The target is a colanic acid biosynthesis acetyltransferase from Phycisphaerae, possibly a single domain of it.

Target sequence: MSESLPLKFGFQVQVANALWRLVWILFFRFSPPFAVGWRRLLLRSFGAKVGSRVRVHATTRIRRPWNLILGEEVRIEPQVILNANGGITIGSGTLISQYAHLCAANHDYRDPDMRYLASPIVVGQDCWIATDAFVGPDCRIGNGSMLAARSTAFGKLPGGMLLIGEPATPVRPRPAASHTSGSSRC

Starting nanobody, numbered sequentially along the chain: QVQLVESGGGLVQAGGSLKVSCAASGRFRRFEAKAWFRQAPGKEREFVSGIWLYAGKWYADSVKGRFTISRDNTKNTVSLQMDSLKPEDTAVYYCAAQYPAKPLFKPHDEWIYWGQGTQVTVSS

Structure prediction before any mutation:
Amino acid sequence: MSESLPLKFGFQVQVANALWRLVWILFFRFSPPFAVGWRRLLLRSFGAKVGSRVRVHATTRIRRPWNLILGEEVRIEPQVILNANGGITIGSGTLISQYAHLCAANHDYRDPDMRYLASPIVVGQDCWIATDAFVGPDCRIGNGSMLAARSTAFGKLPGGMLLIGEPATPVRPRPAASHTSGSSRC
Amino acid sequence: QVQLVESGGGLVQAGGSLKVSCAASGRFRRFEAKAWFRQAPGKEREFVSGIWLYAGKWYADSVKGRFTISRDNTKNTVSLQMDSLKPEDTAVYYCAAQYPAKPLFKPHDEWIYWGQGTQVTVSS
Repeated sequence: MSESLPLKFGFQVQVANALWRLVWILFFRFSPPFAVGWRRLLLRSFGAKVGSRVRVHATTRIRRPWNLILGEEVRIEPQVILNANGGITIGSGTLISQYAHLCAANHDYRDPDMRYLASPIVVGQDCWIATDAFVGPDCRIGNGSMLAARSTAFGKLPGGMLLIGEPATPVRPRPAASHTSGSSRC
Repeated sequence: QVQLVESGGGLVQAGGSLKVSCAASGRFRRFEAKAWFRQAPGKEREFVSGIWLYAGKWYADSVKGRFTISRDNTKNTVSLQMDSLKPEDTAVYYCAAQYPAKPLFKPHDEWIYWGQGTQVTVSS
């Protein structure tokens, strides 16, 4: 599907960005904690595809919600940043913990030669993106993986694994709850 | 009914080489991933190497440059060539397979099929 003229396209995007920022400040950010349905409505009104029983914390910062796809029962905790400039898809059942940052910005500043870049982030189903983790542009995380706290994810990462490091690499199968480490309580 | 059968384990001296192989029986030939894990006595099971359809080959840092994983789709096997073996590589090596299925529970459930394991012992 072709876009409208370049001038109209750029203006329309800037207007949409400004409108969303205003709506976020006025109606999203300071909504009551229990108003999860209201926040889903706001996101859908701006073009996000949001599954049932999704919970998005009011402090979650979202850029370009029209590029956001959230599967069923996704949970997004406080202070998460979702920069969906290149698109973000989060599979059903996935948890994004506090302060995590998903950044689908493939080039940083309007270089005309890089104006169109597919930089989508795809997080699989039943994943756990732990506290303060970073997910970079074009990253794909396979189903069932855990990205450990403060880790950074780039590239195509395997599913069903515990991913640790900067950059994250697979270390072991995602741990069973029976191991006595307090960190596995989740 | 899928069964994974490991072969090729044994005793080898430090610095030597060994190749372990894993064959999958049954009519399902397309796994999302096949991987090798190992477990030494008193330690947790750890990832060694694996092949994911979309994510390619991966190696644990402790074996990079020494181990090489390969697959033969016609025989539905995955093999791990282990060179420059060290005593700390001593463990039971398990083959595991992951279906391209949505996990319903914990990530452990995505690794549905496990072999019985093959012992690899590296003497000094």

All structures and outcomes here were predicted by computer, and none was measured in a laboratory.

## Design 1: positions 54 and 55

The substitutions p.Tyr54His/p.Ala55Asp altered the binder's CDR2. Tyr54 had hydrogen-bonded to the backbone of target Gly142, Leu157 and Gly159, while Ala55 rested against target Lys156 and Pro158. Predicted affinity decreased sharply. The binder could no longer be placed reliably, and neither substitution could be blamed individually.

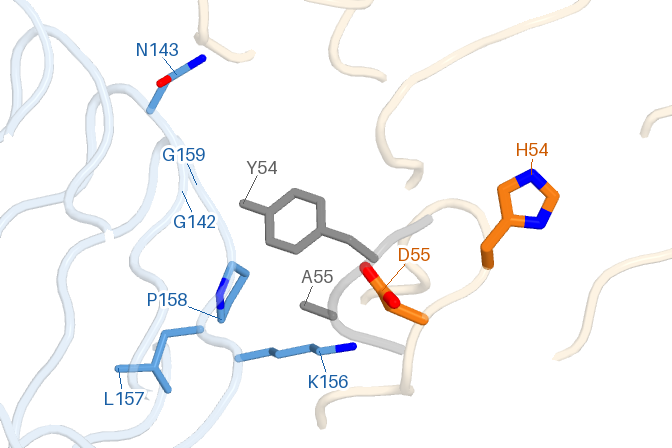
p.Tyr54His/p.Ala55Asp overlaid on the parent pose near target Gly142 and Lys156 to Gly159, with old side chains gray, new ones orange and target residues blue. These views use one predicted model apiece and draw its polar contacts as dashes; the text goes by what most predictions agree on, which may be fewer bonds.

## Design 2: position 107

In CDR3, p.Pro107Ser replaced a proline that only grazed target Gly144. The design ranked far lower, with no dependable binding pose. So slight a contact hardly explained this; proline's rigidity may have helped shape the loop.

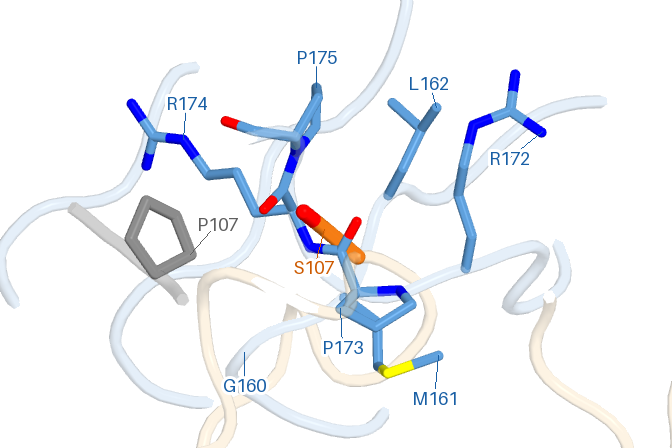
p.Pro107Ser overlaid on the parent pose near target Met161, Pro173 and Arg174.

## Design 3: position 58

The CDR2 tryptophan exchanged in p.Trp58Arg lay against target Leu157, Pro158, Thr169 and Pro170. This was a much poorer predicted binder, and its placement became uncertain. A flexible, charged side chain probably could not cover that largely nonpolar patch as the flat indole ring had.

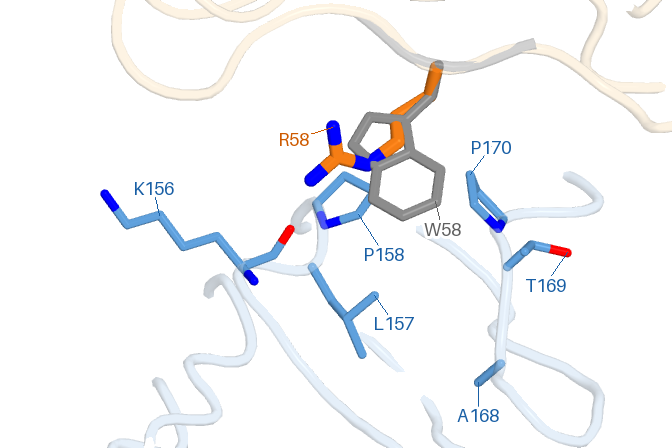
p.Trp58Arg overlaid on the parent pose near target Leu157, Pro158, Thr169 and Pro170.

## Design 4: position 107

With p.Pro107Glu, an acid replaced the proline that brushed target Gly144. The substitution was expected to hurt greatly, and no trustworthy pose emerged. Like serine, glutamate may have loosened the loop without adding a compensating contact.

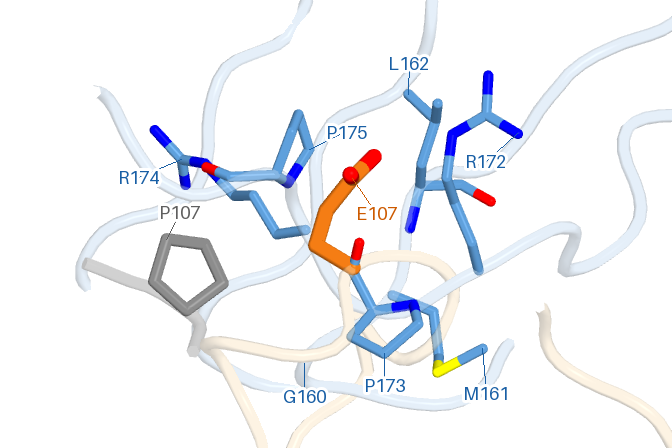
p.Pro107Glu overlaid on the parent pose near target Met161, Pro173 and Arg174.

## Design 5: position 55

The substitution p.Ala55Pro changed the small CDR2 residue touching target Lys156 and Pro158. Predicted affinity fell steeply, leaving the docking unresolved. Proline restricts the backbone and lacks an amide hydrogen, so it may have distorted this loop.

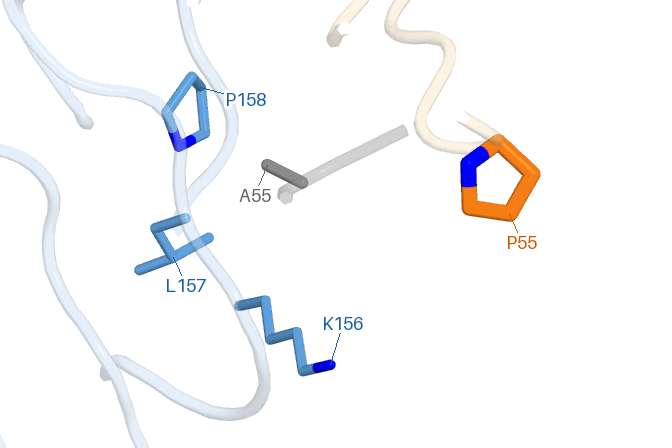
p.Ala55Pro overlaid on the parent pose near target Lys156, Leu157 and Pro158.

## Design 6: positions 54 and 107

The pair p.Tyr54Arg/p.Pro107Trp replaced the tyrosine bonded to the target's backbone and the proline skimming target Gly144. The design ranked higher and became the parent sequence.

In a shifted pose, Arg54 lightly touched target Lys156, and Trp107 grazed target Asp126 and Asn143. Binder Ala55 gained contact with target Leu157, while framework Phe47 lost its packing and backbone hydrogen bond with target Val171. These contacts did not explain the gain, and neither substitution was tested alone, but Tyr54's hydrogen bonds appeared dispensable.

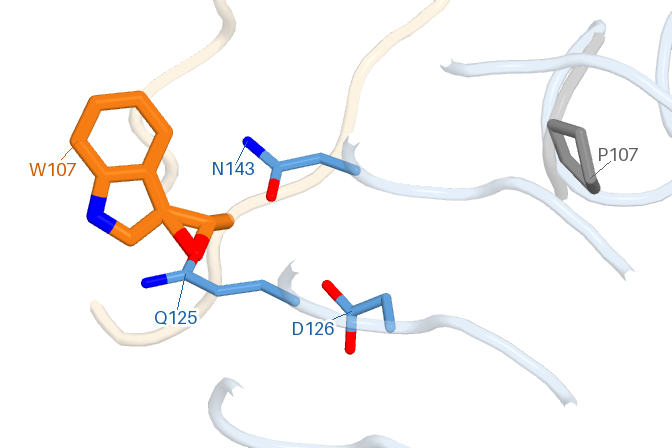
p.Pro107Trp near target Gln125, Asp126 and Asn143, with the old binder overlaid on the new pose.

## Design 7: position 107

The substitution p.Trp107Phe shrank the aromatic group at the edge of target Asp126 and Asn143. It gave a far poorer predicted binder with no reliable placement. Tryptophan's size or ring NH may have mattered, although its faint contacts did not show why.

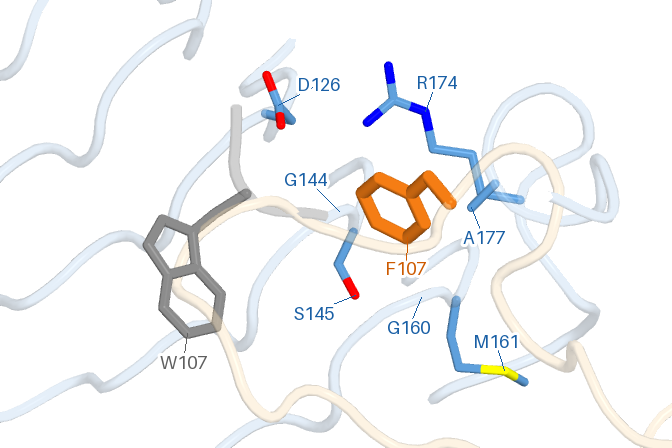
p.Trp107Phe overlaid on the parent pose near target Asp126, Gly144 and Arg174.

## Design 8: position 106

In CDR3, p.Lys106Arg kept the positive charge of a residue salt-bridged to target Glu73. Predicted affinity increased, and the substitution was carried forward.

Arg106 bridged to both Glu73 and Asp126 of the target and leaned on its Ser92. The pose shifted, and binder Phe47 recovered its backbone hydrogen bond with target Val171. Arginine's broad guanidinium group probably spanned the acids better than lysine's amine could.

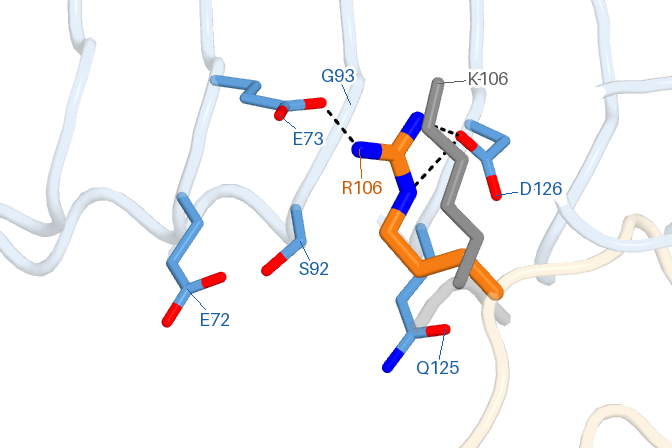
p.Lys106Arg near target Glu73, Ser92 and Asp126.

## Design 9: position 110

The substitution p.Glu110Arg reversed the charge of a CDR3 residue that by then had no stable target contact. It was expected to help, and it entered the parent sequence.

Arg110 formed a salt bridge with target Asp126 and lay against target Gly160, although binder Arg106 left target Ser92. The gain could have come from these new contacts or from removing a negative charge near Asp126.

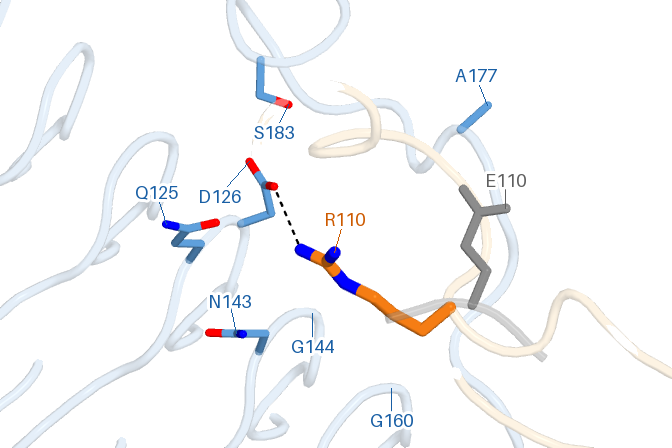
p.Glu110Arg near target Asp126, Asn143 and Gly160.

## Design 10: position 58

With p.Trp58Lys, lysine replaced the ring covering target Leu157, Pro158, Thr169 and Pro170. The design ranked far below its parent and could not be docked with confidence. A slender, charged chain presumably offered too little nonpolar surface.

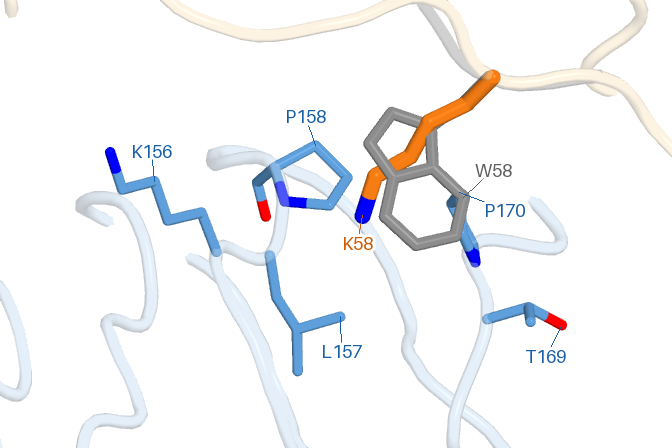
p.Trp58Lys overlaid on the parent pose near target Leu157, Pro158, Thr169 and Pro170.

## Design 11: positions 105 and 109

The CDR3 substitutions p.Phe105Leu/p.Asp109Arg affected marginal contacts, Phe105 with target Asp126 and Asp109 with target Arg174 and Ala176. Predicted affinity decreased.

Leu105 made no lasting contact, while Arg109 settled against target Asn143. Binder Trp58 lost target Thr169, and binder Arg110 lost target Gly160. Either substitution might have disturbed this neighboring packing.

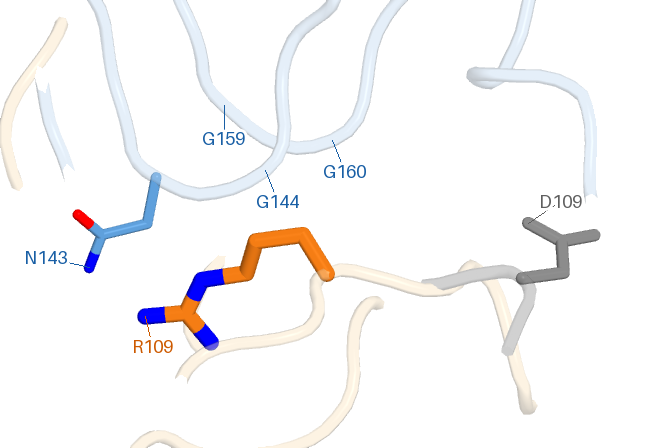
p.Asp109Arg near target Asn143, Gly144 and Gly160, with the old binder overlaid on the new pose.

## Design 12: position 106

The charge reversal p.Arg106Glu replaced an arginine that was salt-bridged to target Glu73 and rested on target Asp126. The result was a much poorer predicted binder.

Glu106 found no steady partner, the pose moved, and binder Arg110 came away from target Gly160. The target's acids likely repelled glutamate, having accommodated lysine and arginine.

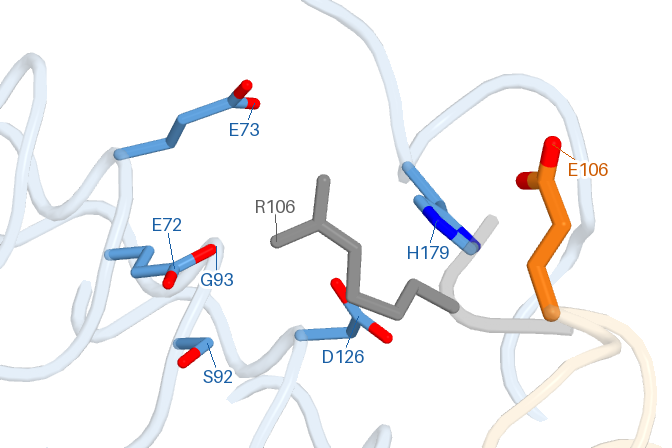
p.Arg106Glu near target Glu72, Glu73 and Asp126.

## Design 13: position 58

The substitution p.Trp58Arg recurred in the updated parent sequence, where tryptophan still covered target Leu157, Pro158, Thr169 and Pro170. Again it ranked far lower, without a credible pose. The intervening changes apparently could not compensate for losing this ring.

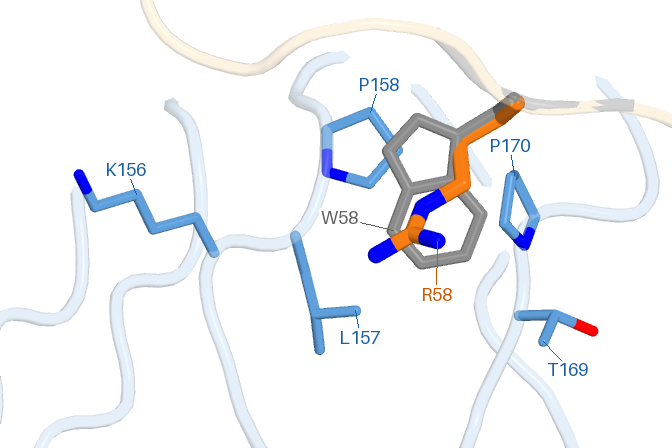
p.Trp58Arg overlaid on the updated parent pose near target Leu157, Pro158, Thr169 and Pro170.

## Design 14: position 52

In CDR2, p.Trp52Ser removed a ring that pressed against target Pro158 and Met161 and hydrogen-bonded to the backbone of target Gly159. Predicted affinity dropped sharply, and the binding mode became uncertain. Serine was probably too short to supply either the packing or the bond.

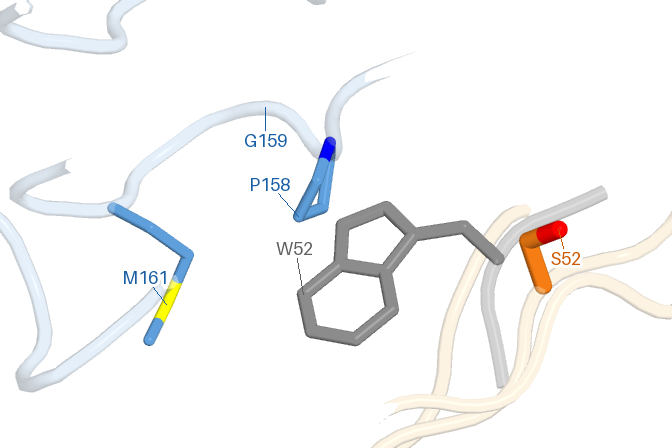
p.Trp52Ser overlaid on the parent pose near target Pro158, Gly159 and Met161.

## Design 15: position 101

The substitution p.Ala101Thr enlarged a CDR3 residue in glancing contact with target Asn143. The design ranked about level with the parent sequence, which was retained. Thr101 had no persistent contact, though binder Trp107 gained one with target His179. Position 101 seemed peripheral.

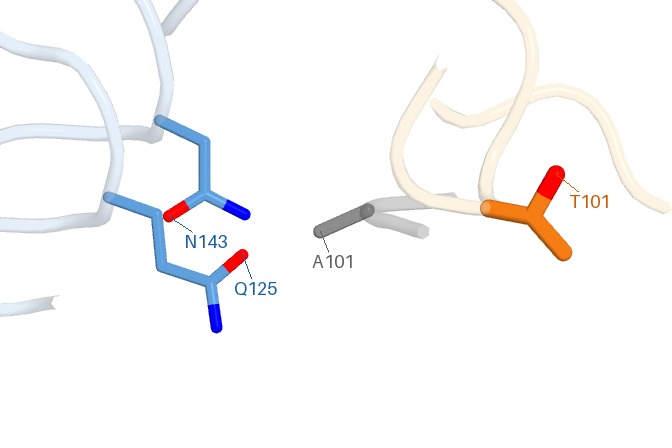
p.Ala101Thr near target Gln125 and Asn143.

## Design 16: positions 58 and 106

Together, p.Trp58Leu/p.Arg106Gly removed the ring over target Leu157, Pro158, Thr169 and Pro170 and the arginine engaging target Glu73 and Asp126. The pair was expected to hurt severely, and no convincing pose remained. Both positions had already been sensitive, so whether leucine alone could replace Trp58 stayed unknown.

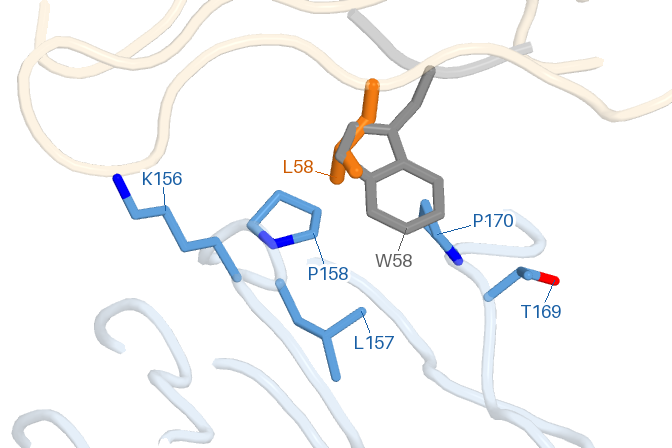
p.Trp58Leu near target Leu157, Pro158, Thr169 and Pro170.

## Design 17: positions 101 and 110

The substitutions p.Ala101Asp/p.Arg110Met replaced the alanine grazing target Asn143 and the arginine that bridged to target Asp126 and touched target Gly160. This was a better predicted binder, and both were kept.

Asp101 had no stable contact, Met110 nestled against target Asn143 and Gly160, and binder Arg106 stopped resting on target Asp126. Position 110 therefore seemed not to need a salt bridge. Methionine's flexible, nonpolar chain may have fitted well, but its effect was not separated from that of Asp101.

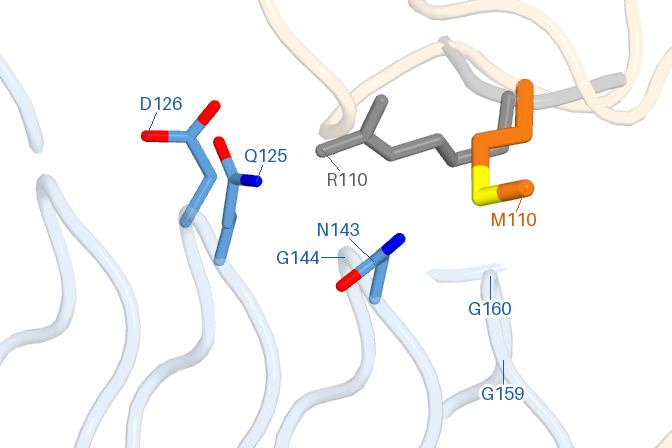
p.Arg110Met near target Asp126, Asn143 and Gly160.

## What the predictions favored

Design 17 was the best overall, carrying p.Tyr54Arg/p.Ala101Asp/p.Lys106Arg/p.Pro107Trp/p.Glu110Met. It ranked far above the starting nanobody, with a confidently modelled interface.

Final sequence: QVQLVESGGGLVQAGGSLKVSCAASGRFRRFEAKAWFRQAPGKEREFVSGIWLRAGKWYADSVKGRFTISRDNTKNTVSLQMDSLKPEDTAVYYCAAQYPDKPLFRWHDMWIYWGQGTQVTVSS

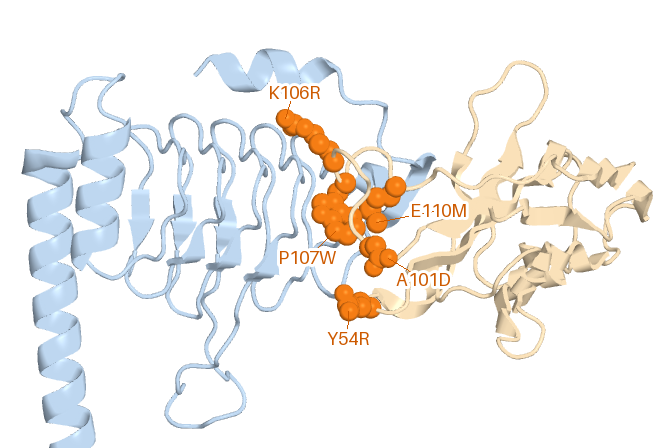
The final complex, with the target pale blue, the binder pale orange and side chains differing from the start as orange spheres.

The predictions favored an aromatic core over the target's largely nonpolar surface. Binder Trp52 and Trp58 flanked target Pro158, while Phe37, Phe47 and Trp111 gathered around target Met161. Hydrogen bonds from binder Phe47, Trp52, Gln98 and Trp111 engaged the target's backbone. Of these residues, only Trp52 and Trp58 were varied, and every design replacing either ranked far lower.

Around that core, tryptophan suited binder position 107, where it finally contacted target Gln125, Asp126 and Asn143 and hydrogen-bonded to Gln125. Binder His108 bonded to target Arg174, and framework Glu44 formed a salt bridge with target Arg172. Position 110 favored arginine over glutamate, and then methionine when accompanied by Asp101. Position 106 favored arginine facing the target's acids, although its salt bridge was not among the final model's main contacts.

The predictions argued against giving the binder arginine or lysine at 58, serine at 52, proline at 55, glutamate at 106, or serine, glutamate or phenylalanine at 107.